# Mutations in a minibinder against a bacterial GIY-YIG domain-containing protein

Target sequence: MYYIYMLRCKDGSLYTGYTNDVAARLAKHQAGEAAKYTRAKLPVELVYQEEFESKSEAMKREAAIKKLSKREKEELVK

Starting binder: GEEERLSEERERMRAIIFEIMRELFVYLDERNNNKIPHDEMEDILDEIDDAVDEAEDPAAAASAIEHLIGIIIEVARKLQ

Modelled complex:
């Protein structure tokens, strides 16, 4: 299974990512071993995820979410 | 306001660049029978995000694109 996920950063911003293991990827973010974006804004909190059987569909969804406005992203995580 | 509008336009530009680079990367992975290890895929997508986030103007965007192309080429070489 493949996942997209969204993290709430310390400054209130949202980070969108892709993984096949949400728990492992979240731990990597918290350890400061992932993206610079989240490292600068630790701690982070998992606030949203979606599951896919297809890697391609998960990555398409990630790109689609990155195109959303901040308001639209906040609507997803409610 | 003007500051908020400029910020949203910058985020939209970053999203477009990310989508283009992601599509290129996905096509390369598919041509290699989806053999890119997931740990590497996740790291590469994070590198794309970081590079795109640093693109504040046309010169920074060009540098980010050049960096991303280098990453994709290196991954393609490892999959031979």
């Amino acid at each position: 299974m493949y996942y997209i996920y969204m993290l709430r950063c310390k400054d209130g911003s949202l980070y969108t990512g892709y993984t096949n293991d949400v728990a492992a990827r979240l731990a990597k973010h918290q350890a400061g071993e992932a993206a610079k974006y989240t490292r600068a804004k630790l701690p982070v909190e998992l606030v949203y995820q979606e599951e896919f059987e297809s890697k391609s569909e998960a990555m398409k969804r990630e790109a689609a979410i990155k195109k959303l406005s901040k308001r639209e992203k906040e609507e997803l995580v409610k | 306001g003007e500051e908020e509008r400029l910020s949203e336009e910058r985020e939209r530009m970053r999203a477009i660049i990310f989508e283009i680079m992601r599509e290129l990367f996905v096509y390369l992975d598919e041509r290699n029978n989806n053999k890119i290890p997931h740990d590497e895929m996740e790291d590469i997508l994070d590198e794309i995000d970081d590079a795109v986030d640093e693109a504040e103007d046309p010169a920074a965007a060009a540098s980010a694109i050049e960096h991303l192309i280098g990453i994709i080429i290196e991954v393609a070489r490892k999959l031979q």

All structures and binding effects described here are computed predictions, not measurements.

## Round 1: E19A, E42Y

The binder mutations E19A and E42Y, in helices 1 and 2 respectively, are predicted to be deleterious and are discarded. Neither the starting binder nor this variant docks reliably, so contacts offer no explanation.

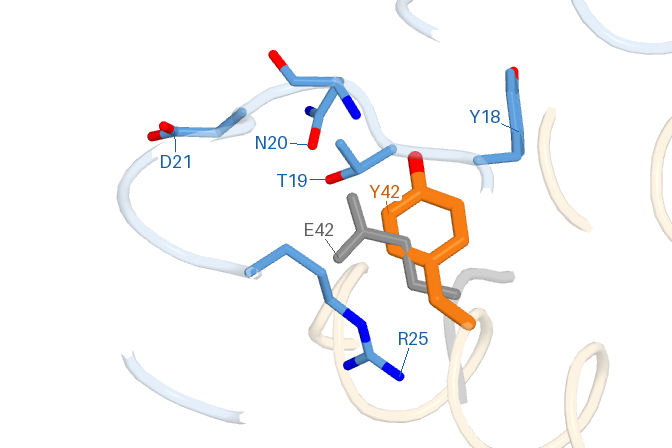
E42Y near target Y18, T19, N20 and R25, with the old side chain gray, the new one orange and target residues blue. In every panel, a dashed line is a polar contact in that particular model; the text counts only contacts that most of the models share.

## Round 2: F18Y, H38N

F18Y with H38N is predicted to be beneficial, and the variant becomes the parent sequence. A defined binding mode emerges. Binder Y18, in helix 1, hydrogen-bonds to target E62 and rests against K66, while binder N38, in helix 2, hydrogen-bonds to target Y18 and N20. Either new polar group could help fix the orientation.

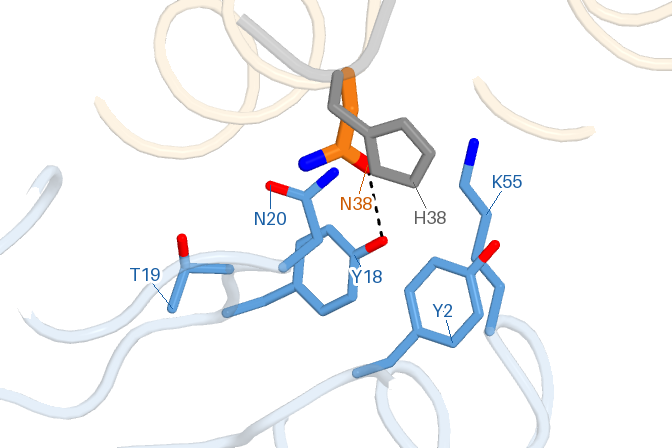
H38N with target Y18, T19 and N20.

## Round 3: E42D, D50K

A strongly deleterious effect is predicted for E42D with D50K, both in helix 2. In the parent sequence, which is retained, E42 forms a salt bridge with target R25 and hydrogen-bonds to T19 and the N20 backbone. Binder D50 hydrogen-bonds to the backbone of target K36 and Y37. The variant has no reliable placement, perhaps because aspartate falls short or lysine cannot accept hydrogen bonds.

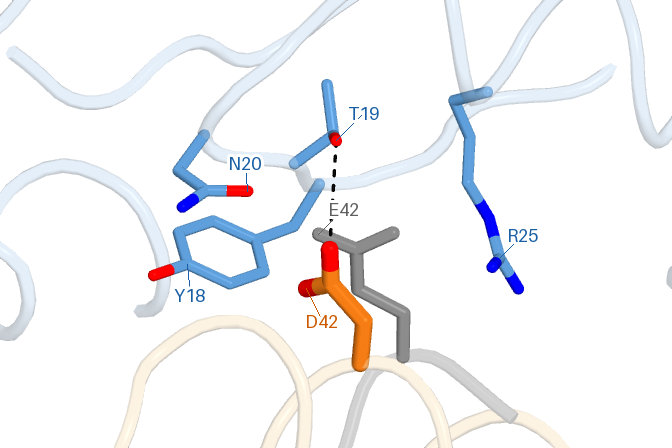
E42D with target Y18, T19, N20 and R25.

## Round 4: D50Y, D53V

The helix 2 pair D50Y and D53V is predicted to be deleterious and is dropped. Docking again becomes uncertain. Binder D53 originally lies against target Y37, but losing the backbone hydrogen bonds of D50 is a plausible cause shared with round 3.

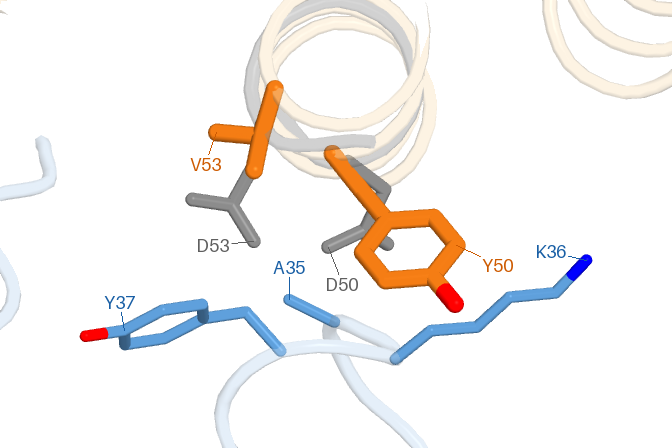
D50Y and D53V with target A35, K36 and Y37.

## Round 5: A15I, D46N

Combining A15I and D46N is predicted to be strongly deleterious, so the parent sequence stands. Binder A15 fits against target K66 and K67, while binder D46 pairs with R25 and hydrogen-bonds to Y15 and the A35 backbone. Added bulk at 15 or lost charge at 46 could explain why the variant lacks a defined binding mode.

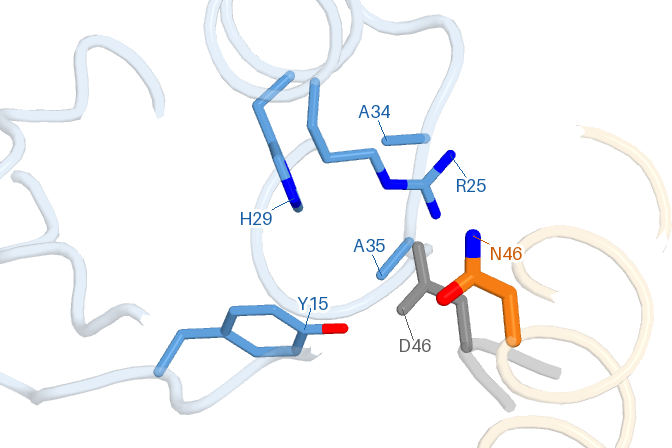
D46N with target Y15, R25 and A35.

## Round 6: E19Q, D53Q

E19Q and D53Q together are predicted to be neutral and are not adopted. Binder residue 19 exchanges its salt bridge to target K67 for a hydrogen bond, and residue 53 loses contact with target Y37. Neither charge appears essential.

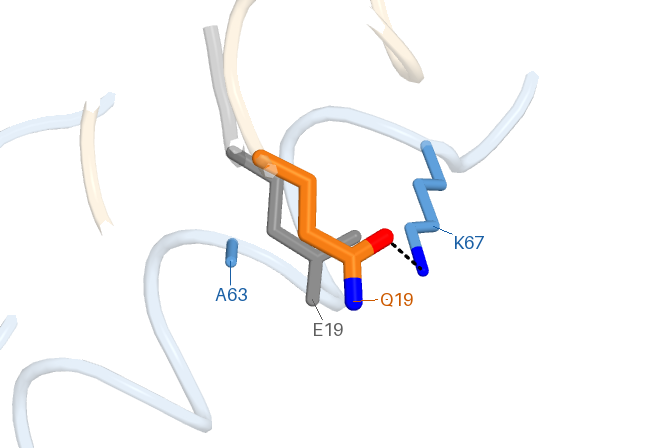
E19Q with target A63 and K67.

## Round 7: D39E, D46E

Lengthening two helix 2 acids, through D39E and D46E, is predicted to be beneficial, and both mutations are kept. Residue 39, which only grazed target R25, now forms a salt bridge with K28. Binder E46 retains the target R25 and A35 interactions and hydrogen-bonds to H29 instead of Y15. Longer reach may suit this basic patch.

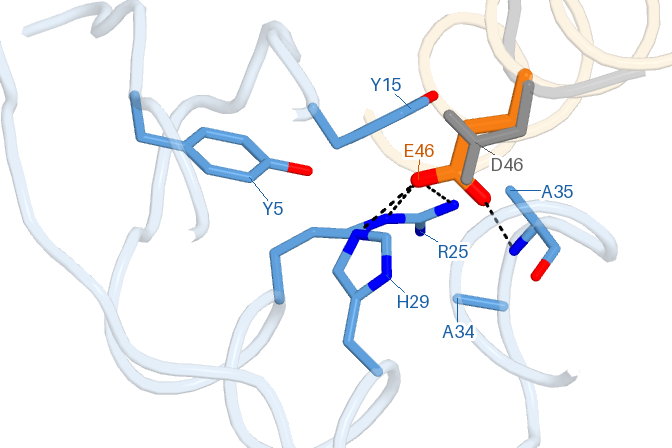
D46E with target Y15, R25, H29 and A35.

## Round 8: E11K, E19D

The prediction for E11K with E19D, both in helix 1, is neutral, leaving the parent sequence unchanged. Binder residue 11 makes no lasting target contact in either form, and the shorter D19 preserves the salt bridge to target K67.

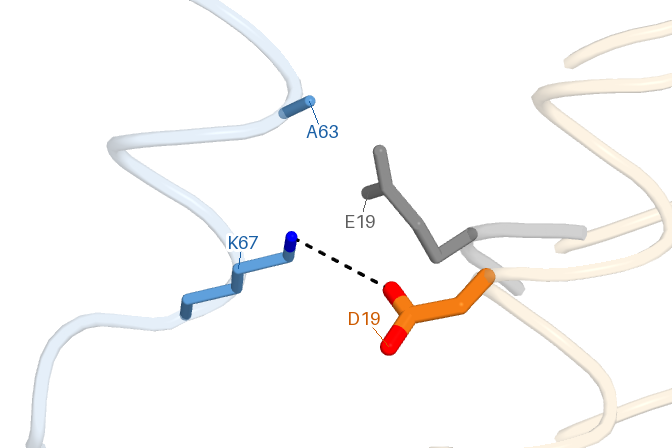
E19D with target A63 and K67.

## Round 9: E19D, M21I, V26L

E19D, M21I and V26L, all in helix 1, are predicted to be deleterious and are rejected. Binder D19 still pairs with target K67, and residue 21 stays off the interface. Binder L26 touches target S56 as well as M59, while binder Y18 loses target A63. The larger leucine might shift the helix, although M21I could also contribute.

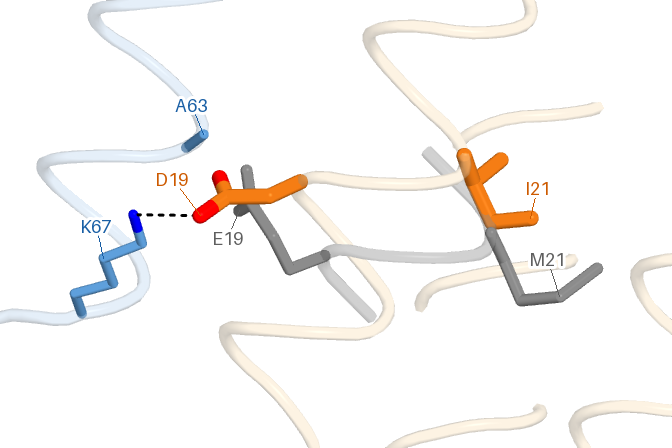
E19D and M21I, with target A63 and K67.

## Round 10: E19D, Y27A, E66K

Together, E19D, Y27A and E66K are predicted to be beneficial and enter the parent sequence. Binder D19 keeps its salt bridge and now nestles against target A63 and K67, while binder Y18 regains close packing with target E62. Binder positions 27 (helix 1) and 66 (helix 3) have no persistent target contacts. Since E19D brought no gain in rounds 8 and 9, they may help indirectly.

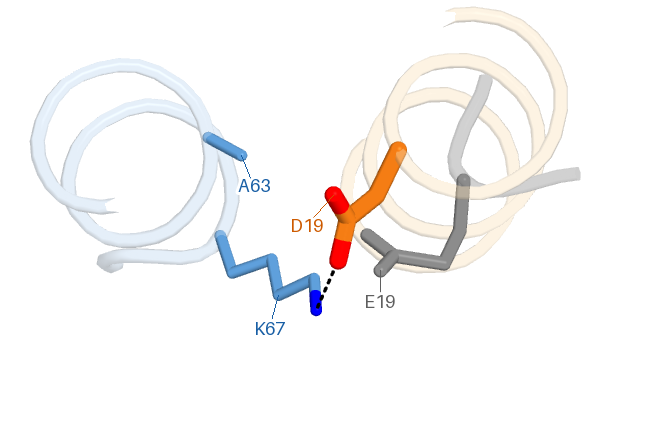
E19D with target A63 and K67.

## Round 11: D43W, E46M

D43W with E46M is predicted to be strongly deleterious and is discarded. Binder D43 forms salt bridges with target R25 and K28, whereas W43 makes no stable contact. Binder M46 lies against target R25, A34 and A35 but loses the glutamate's salt bridge and hydrogen bonds. Hydrophobic contact seems a poor substitute for charge pairing here.

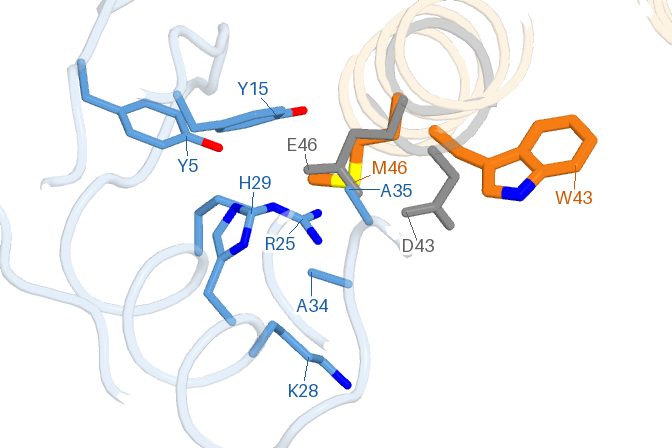
D43W and E46M with target R25, K28, H29 and A35.

## Round 12: E46S, E54Q

A beneficial effect is predicted for E46S with E54Q, both in helix 2, and this variant becomes the parent sequence. Binder S46 keeps only a hydrogen bond to target R25 and contact with A35. Binder Q54 gives up the glutamate's salt bridge to target K36. These losses do not explain the gain.

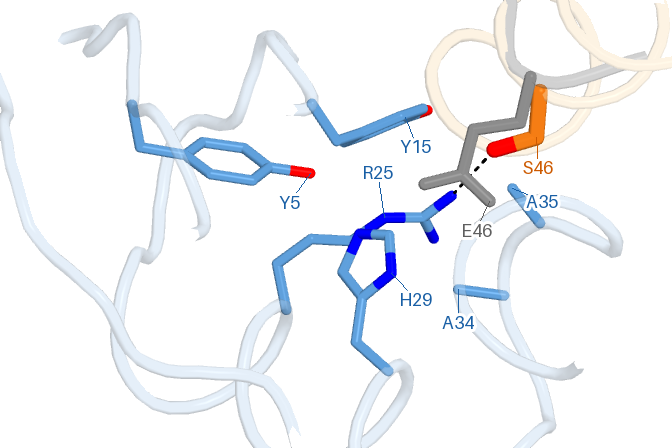
E46S with target R25, H29 and A35.

## Round 13: G1S, S46E

G1S with the reversion S46E is predicted to be beneficial, and both are carried forward. The binder's N-terminal residue remains off the interface. Binder E46 restores the salt bridge to target R25 and the hydrogen bonds to H29 and the A35 backbone. This suggests that the round 12 gain came from E54Q, though no variant isolates it.

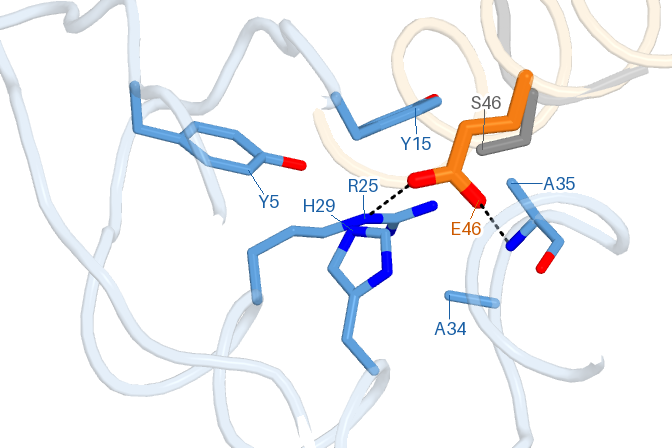
S46E with target R25, H29 and A35.

## Round 14: V52I, H67K

V52I in helix 2 and H67K in helix 3 are jointly predicted to be strongly deleterious and are not kept. Neither binder position engages the target before or after mutation, so interface contacts cannot account for the result.

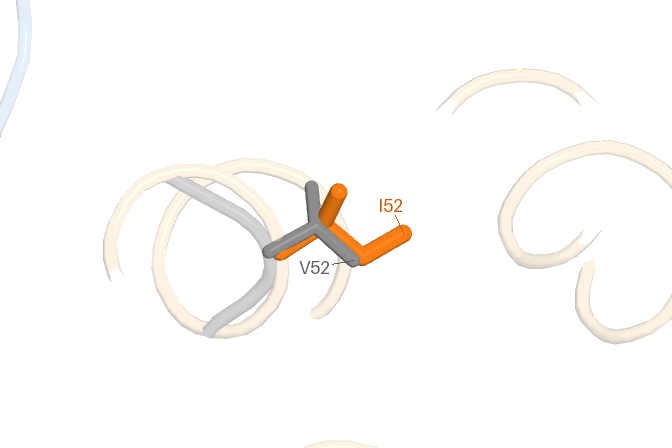
V52I, with no target residue close enough to be drawn.

## Round 15: I16S, V26L

For I16S with V26L, the predicted effect is deleterious, and the parent sequence is retained. Binder residue 16 loses a marginal contact with target K67, L26 maintains the valine's contact with target M59, and binder D29 gains a salt bridge to target K55. The cause is unclear, but V26L also appears in the deleterious round 9 variant.

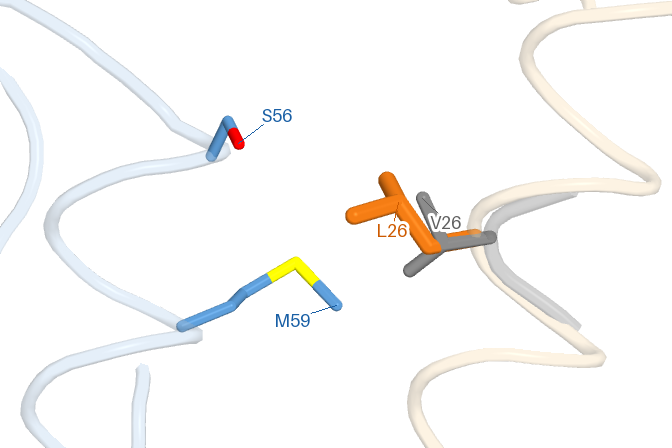
V26L with target S56 and M59.

## Round 16: E8Y, D43E, D49L

The combination of E8Y, D43E and D49L is predicted to be strongly deleterious and is rejected. In the parent sequence, E8 touches target S69 and D43 pairs with R25 and K28. Binder D49 hydrogen-bonds to target Y15 and pairs with K66, despite lying near the like-charged E62. The variant no longer docks reliably, possibly because leucine cannot make those polar interactions.

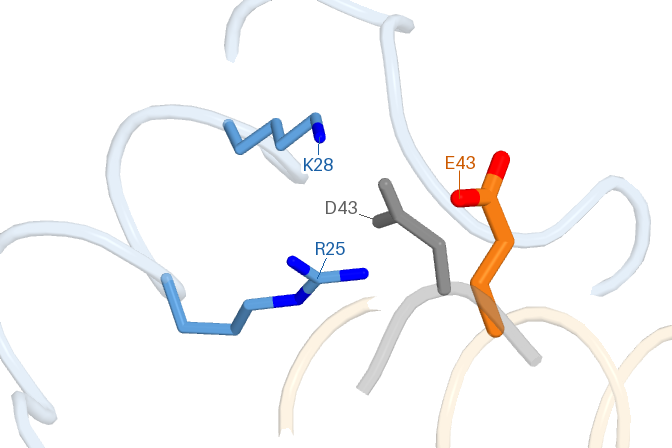
D43E with target R25 and K28, with the variant laid onto the earlier design's pose.

## Round 17: M13I, L28I

M13I and L28I are predicted to be deleterious and are dropped. Neither helix 1 position contacts the target, yet binder D49 loses its interactions with target Y15, and binder I16 settles against target K67. The β-branched isoleucines may alter the binder's internal packing.

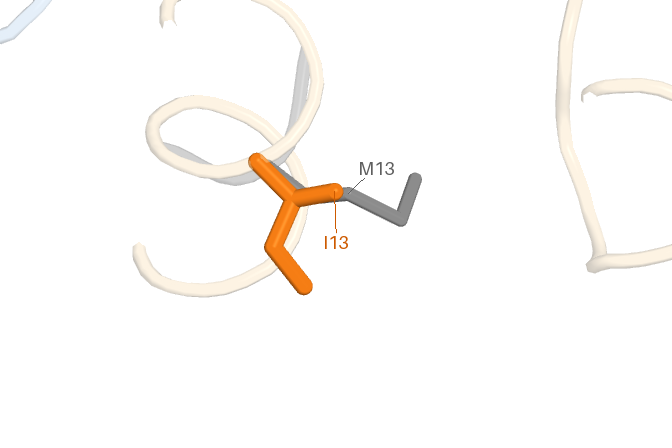
M13I, with no target residue close enough to be drawn.

## Round 18: R22A, D50R, D53N

R22A, D50R and D53N are predicted to be strongly deleterious, and the parent sequence is unchanged. Binder R22 originally lies across target M59 and A63, D50 hydrogen-bonds to the target K36 backbone, and D53 only brushes Y37. As with the other variants replacing D50, the binding mode becomes uncertain, although the accompanying mutations may contribute.

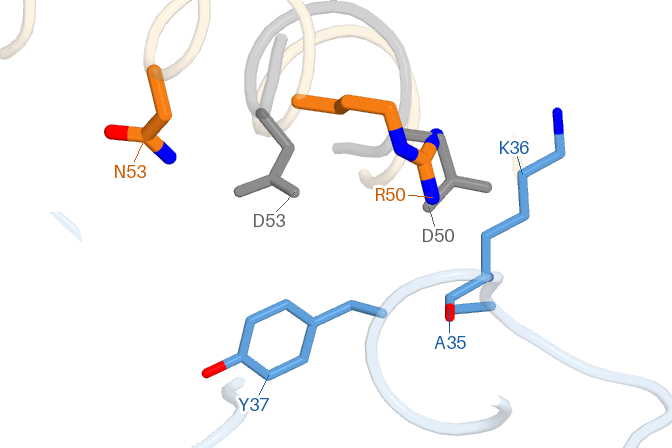
D50R and D53N with target A35, K36 and Y37.

## Final design and target preferences

The best design, from round 13, is predicted to bind far better than the starting binder and has a confidently modelled interface.

Final binder: SEEERLSEERERMRAIIYDIMRELFVALDERNNNKIPNEEMEDILEEIDDAVDQAEDPAAAASAIKHLIGIIIEVARKLQ

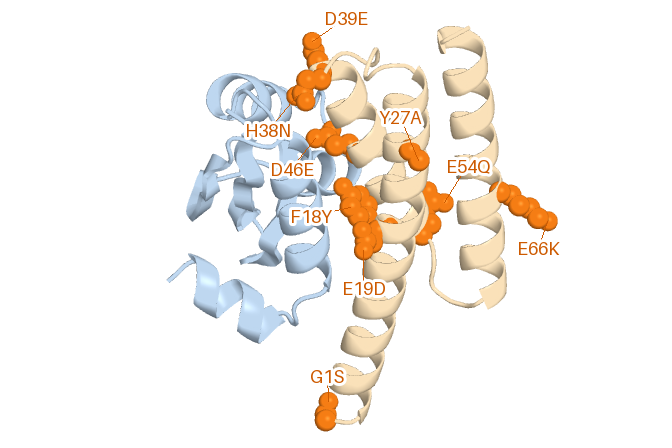
The final complex, with the target pale blue, the binder pale orange and side chains that differ from the start as orange spheres.

The predictions favor an acidic face on binder helix 2. Glutamates at 39, 42 and 46 and aspartate at 43 complement target R25 and K28. Binder D49 engages target Y15 and K66, D50 binds the K36 backbone, and N38 hydrogen-bonds to target Y18 and N20.

On helix 1, they favor tyrosine at 18 against target E62, small alanine at 15 against K66 and K67, and an acid or glutamine at 19 beside K67. Binder R22, V26, M41 and L45 supply nonpolar contact around target M59.

Because every variant combines mutations, individual preferences remain inferences. The predictions disfavor combinations that replace D50, put hydrophobic residues at 43, 46 or 49, or enlarge A15 or V26. They also caution against assuming that conservative mutations away from the interface are harmless.